Q: A tryptophan on a helix stands out in this site on a bacterial DNA alkylation repair enzyme. The target sequence is: MAHFLDDDYDSAYPEMVAGLRSEEYYVNMMIAWYFATALAKQYESVLPYIEGKRLDDWTHNKAIQKSVESYRITDGQKKYLKSLKIARR

The starting nanobody is: EVQLVESGGGLVQAGGSLRLFCAASGFPAGYYLDAWLRQAPGKRREWVATILNDDDQNYADSVKDRFTISRDNAKNTVSLQMNSLKPEDTAIYFCARLEFYIEGGNPYFTIYWGQGTQVTVSS

How do they meet?

A: Numbering sequentially along each chain, the binder's CDR3 covers target Trp33, Met30 and Tyr34, while CDR2 lies against target Leu20 and Arg21. Every structure and binding effect here is computed, not measured.

Q: What do the binder mutations Asn53Lys and Tyr108Ser do?

A: Predicted binding is reduced, so the start remains the working design. Binder Asn53 has no steady contact, while Tyr108 rests on target His3. Losing that ring may matter, but the variant cannot be placed reliably, and neither mutation is isolated.

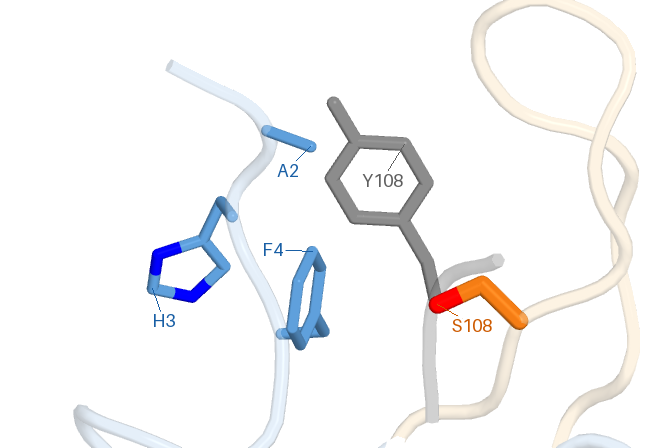
Tyr108Ser overlaid on the earlier pose, with the old side chain gray, the new orange, and target Ala2, His3 and Phe4 blue. Dashes in these pictures mark polar contacts in a single prediction; the text goes by what most predictions agree on, which may be fewer bonds.

Q: And Asn58Arg?

A: This is a poorer predicted binder. Binder Asn58 touches target Leu20 and Arg21 and hydrogen-bonds to the latter's backbone. The new pose is uncertain, but a long, positive side chain may fit badly beside that arginine.

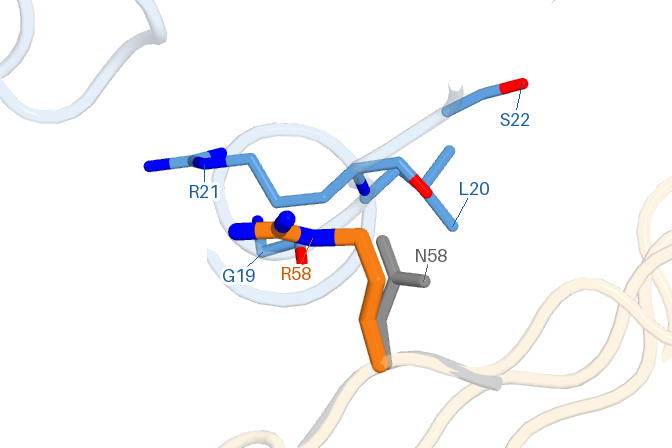
Asn58Arg overlaid on the earlier pose, near target Leu20 and Arg21.

Q: What about Phe100Tyr?

A: Predicted binding is improved, and this becomes the working design. Either ring lies on target Met30. Binder Thr50 gains a hydrogen bond to the target's Met16 backbone, and Asp54 one to target Ser22, while Leu33 leaves target Met30 and Ile102 leaves target Trp33. The benefit may come from this resettling.

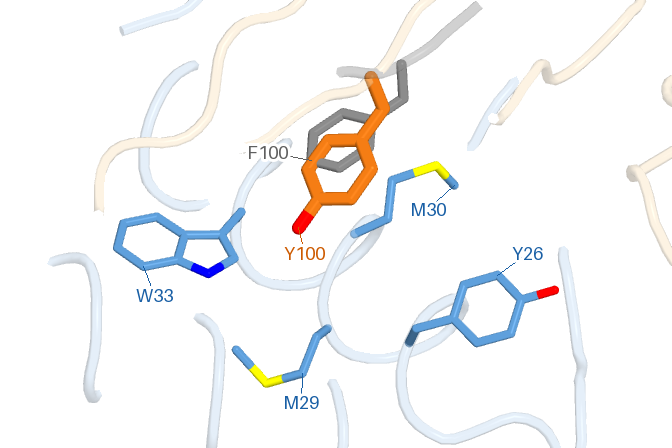
Phe100Tyr with target Tyr26, Met30 and Trp33.

Q: How does Asn106Gly fare?

A: It is much less likely to bind, by the model. Binder Asn106 has no lasting target partner, so contacts do not explain this. Glycine might loosen CDR3.

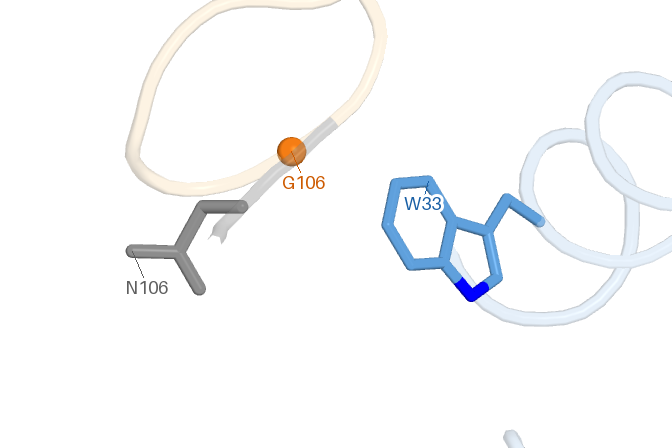
Asn106Gly with target Trp33.

Q: Pro107Ile with Phe109His?

A: Predicted binding is greatly reduced, and no reliable pose emerges. Both original binder residues lean on target Trp33, and Phe109 also on target Tyr34. Losing proline's rigidity or phenylalanine's nonpolar face could be responsible.

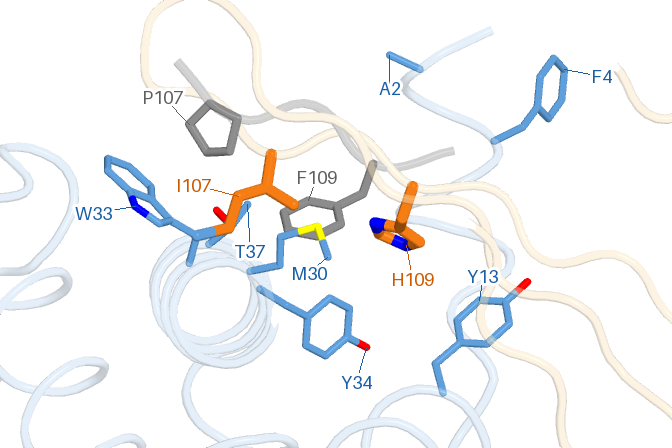
Pro107Ile and Phe109His with target Trp33 and Tyr34.

Q: Asp56Gln with Thr110Ile?

A: Predicted binding is essentially unchanged, and neither is kept. Binder residue 56 only grazes target Arg21 and Ser22 either way. Ile110 settles against target Phe4, which threonine merely brushes, without evident benefit.

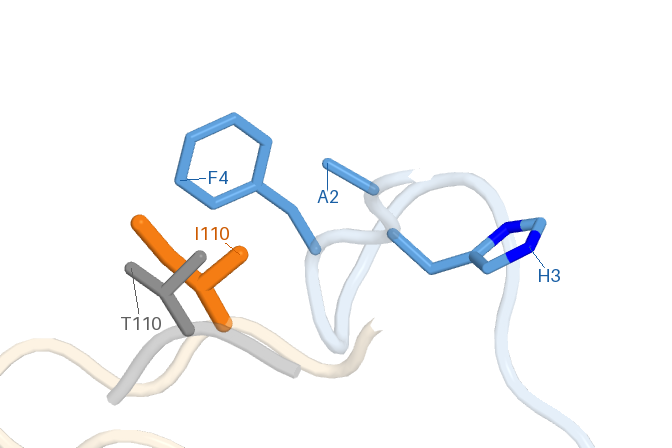
Thr110Ile with target Ala2, His3 and Phe4.

Q: What happens with Thr50Met and Pro107Val?

A: The variant is a far poorer predicted binder, with no clear placement. Methionine lacks the hydroxyl with which binder Thr50 can bond to the target's Met16 backbone, and valine replaces the proline against target Trp33. Either could hurt.

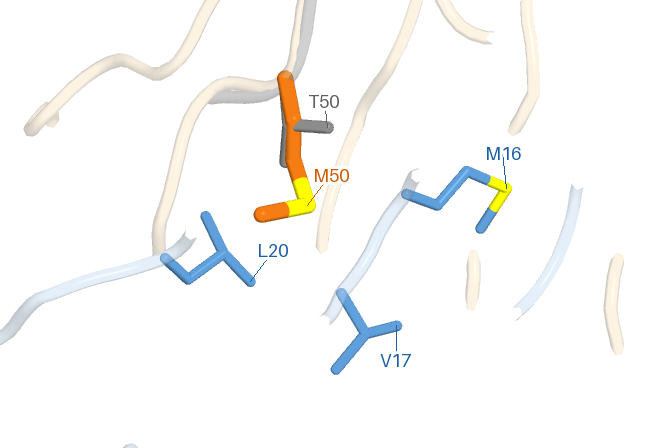
Thr50Met overlaid on the earlier pose, near target Met16 and Leu20.

Q: And Thr110Lys with Ile111His?

A: This is a better predicted binder, and both join the working design. Binder Lys110 lies against target Ala2 and Phe4. His111 keeps isoleucine's contacts with target Tyr13 and Met16, gives up Phe4, and adds packing and a hydrogen bond with target Tyr34, plus a backbone-to-backbone bond with target His3. Elsewhere, binder Ala96, Leu98 and Phe109 gain target Met16, Tyr34 and Thr37 respectively, while Asp54 loses its bond to target Ser22. A ring that both packs and hydrogen-bonds plausibly suits this tyrosine-lined spot, though the credit cannot be divided.

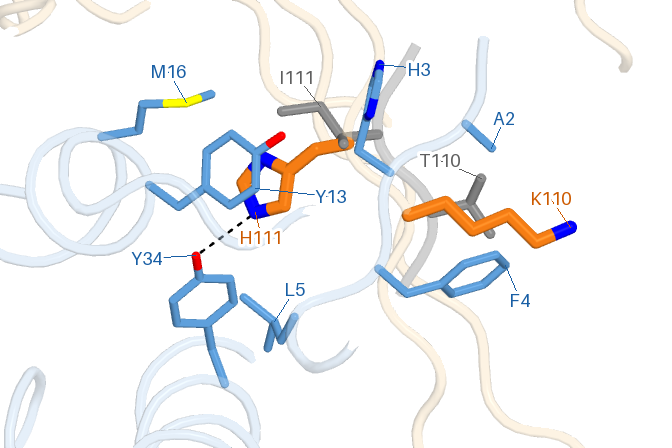
Thr110Lys and Ile111His with target His3, Phe4, Tyr13 and Tyr34.

Q: Tyr31Asn with His111Glu?

A: Predicted binding is sharply reduced, leaving the pose unresolved. The binder gives up Tyr31's ring on target Tyr26 and His111's ring among target Tyr13, Met16 and Tyr34. Burying glutamate's charge there may be costly.

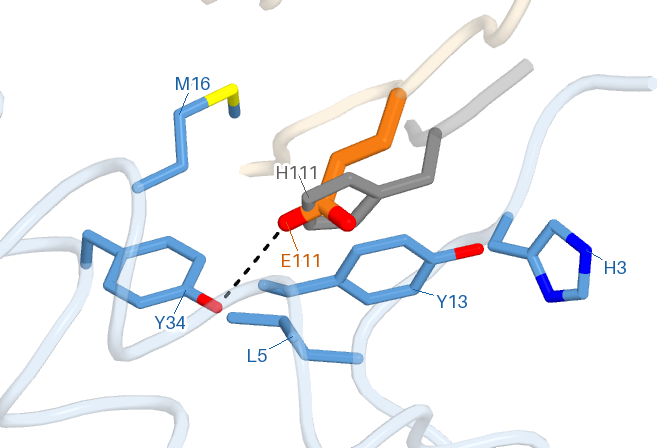
His111Glu with target Tyr13, Met16 and Tyr34.

Q: Phe109Trp with His111Tyr?

A: By the model, this variant is far less likely to bind. Binder Phe109 fits against target Trp33, Tyr34 and Thr37, and His111 shares that tyrosine. Larger rings may crowd the area, although there is no dependable structure to confirm it.

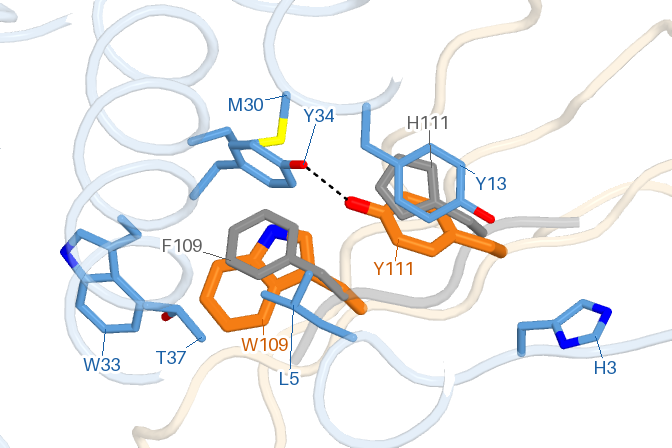
Phe109Trp and His111Tyr with target Tyr13, Trp33 and Tyr34.

Q: Asn58Tyr with His111Glu?

A: Predicted binding is again greatly reduced. In the working design, Asn58 bonds to the target's Gly19 backbone and touches its Leu20. Tyrosine may be too bulky there, but both Glu111 variants fare badly, so replacing the histidine bonded to target Tyr34 might be enough.

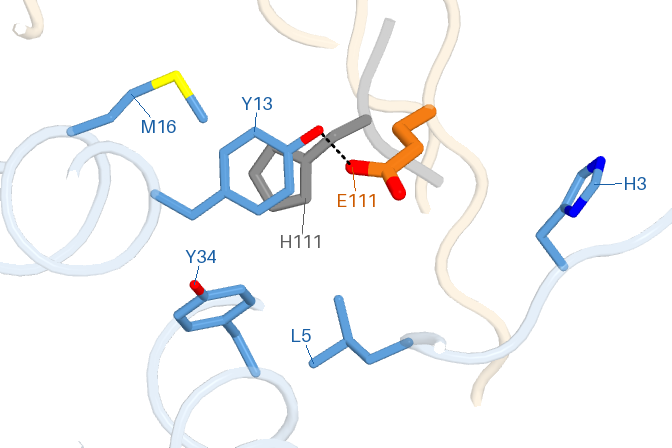
His111Glu with target His3, Tyr13, Met16 and Tyr34.

Q: What does Leu33Asp do?

A: It makes a much poorer predicted binder that finds no convincing pose. Binder Leu33 meets target Leu20, and a charged carboxylate is probably a bad partner for that greasy surface.

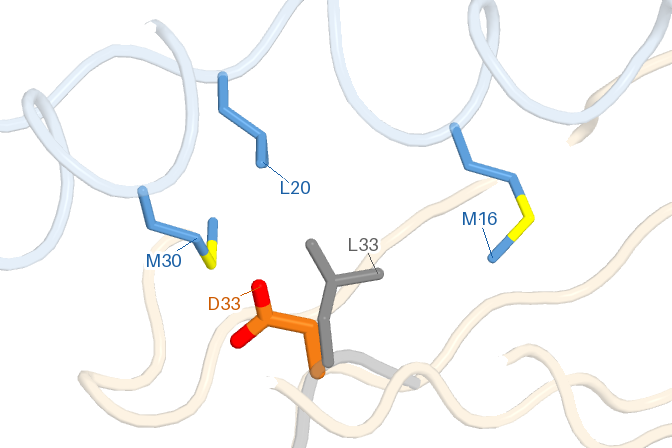
Leu33Asp overlaid on the earlier pose, near target Met16, Leu20 and Met30.

Q: Tyr31Asn with Asn58Ala?

A: Predicted binding is greatly improved, and both are carried forward. Binder residue 31 loses target Tyr26 and finds no steady replacement. Ala58 trades the hydrogen bond to target Gly19 for packing against it, still touching target Leu20, and binder Asp56 now contacts and hydrogen-bonds to target Ser22. A small residue may let CDR2 sit closer, which fits the arginine and tyrosine results, but alanine's share is not isolated.

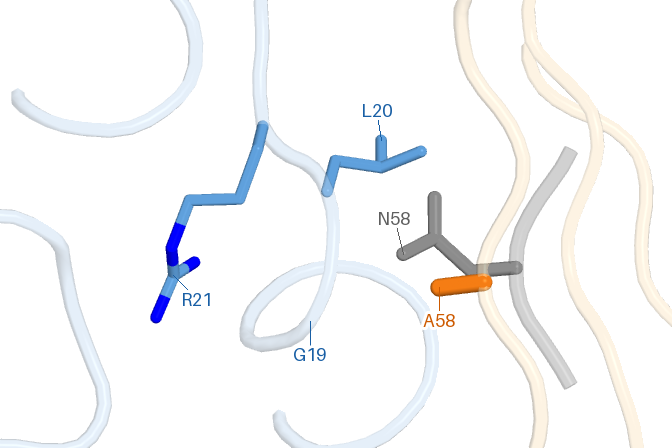
Asn58Ala with target Gly19, Leu20 and Arg21.

Q: How about Leu98Ile and Phe109Gln?

A: The model makes this variant much less likely to bind. Binder Leu98 touches target Tyr34, and Phe109 now spans target Met30, Trp33, Tyr34 and Thr37. Polar glutamine probably cannot replace that ring, though isoleucine's branching may also interfere.

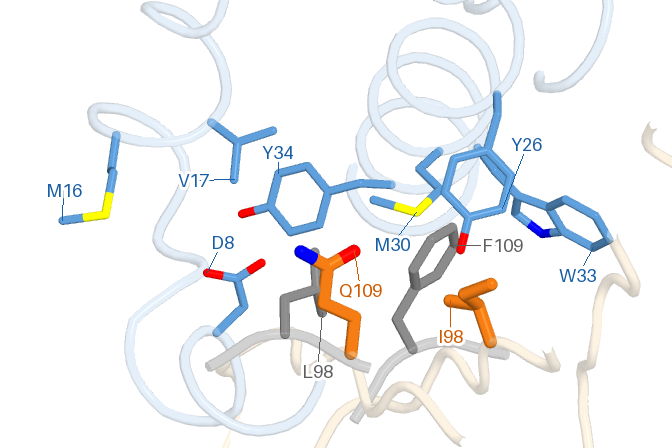
Leu98Ile and Phe109Gln with target Met30, Trp33 and Tyr34.

Q: Ile102Phe?

A: Predicted binding stays about the same, so isoleucine remains. Binder Ile102 has no consistent contact, whereas phenylalanine reaches target Trp33. An added contact need not bring a gain.

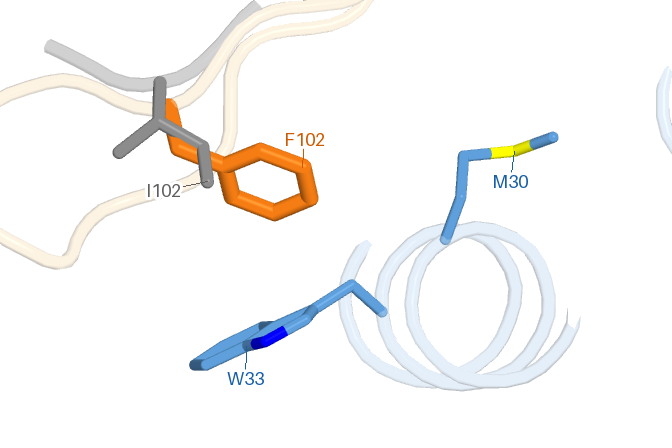
Ile102Phe with target Met30 and Trp33.

Q: Leu52Phe with Gly105Leu?

A: The pair gives a far poorer predicted binder, whose position is uncertain. Binder Leu52 rests on target Val27, and Gly105 just skims target Trp33. Either larger side chain might clash, or CDR3 may need glycine's backbone freedom.

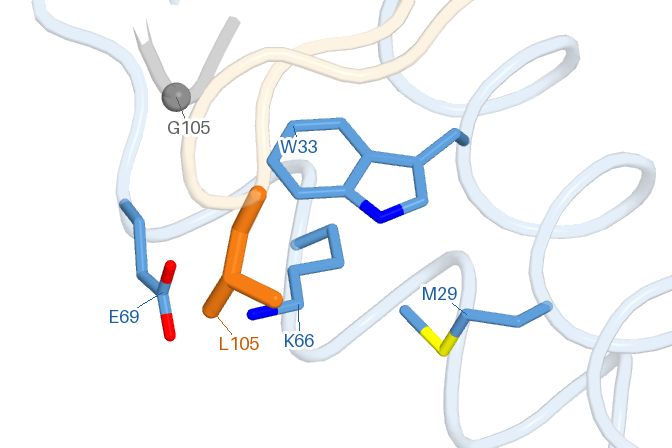
Gly105Leu overlaid on the earlier pose, near target Met29 and Trp33.

Q: Which design comes out best?

A: The one carrying Tyr31Asn, Asn58Ala, Phe100Tyr, Thr110Lys and Ile111His, a far better predicted binder than the start: EVQLVESGGGLVQAGGSLRLFCAASGFPAGNYLDAWLRQAPGKRREWVATILNDDDQAYADSVKDRFTISRDNAKNTVSLQMNSLKPEDTAIYFCARLEYYIEGGNPYFKHYWGQGTQVTVSS

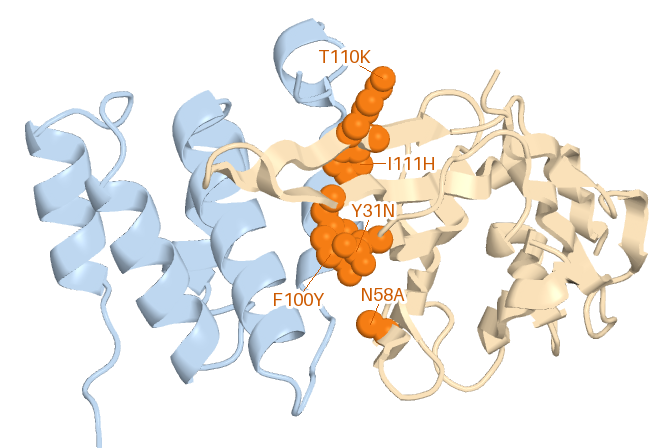
The final complex, with the target pale blue, the binder pale orange, and side chains that differ from the start as orange spheres.

Q: What does this target want from a binder?

A: The predictions favor snug nonpolar packing with well-placed hydrogen bonds. In CDR3, that means Tyr100 on target Met30, Pro107 on target Trp33, Phe109 across that same helix, and His111 bonding to target Tyr34. Around target Met16, Gly19 and Leu20, they favor the binder's hydrophobic Leu33, hydrogen-bonding Thr50 and small Ala58, with Asp56 reaching target Ser22. Framework Leu37 and Trp47 also cover target Met16.

They disfavor aspartate at binder position 33, arginine at 58 and glycine at 106. On the less direct evidence of paired mutations, they also disfavor replacing Pro107, polar or larger residues at 109, glutamate or tyrosine at 111, and added bulk at 52 and 105.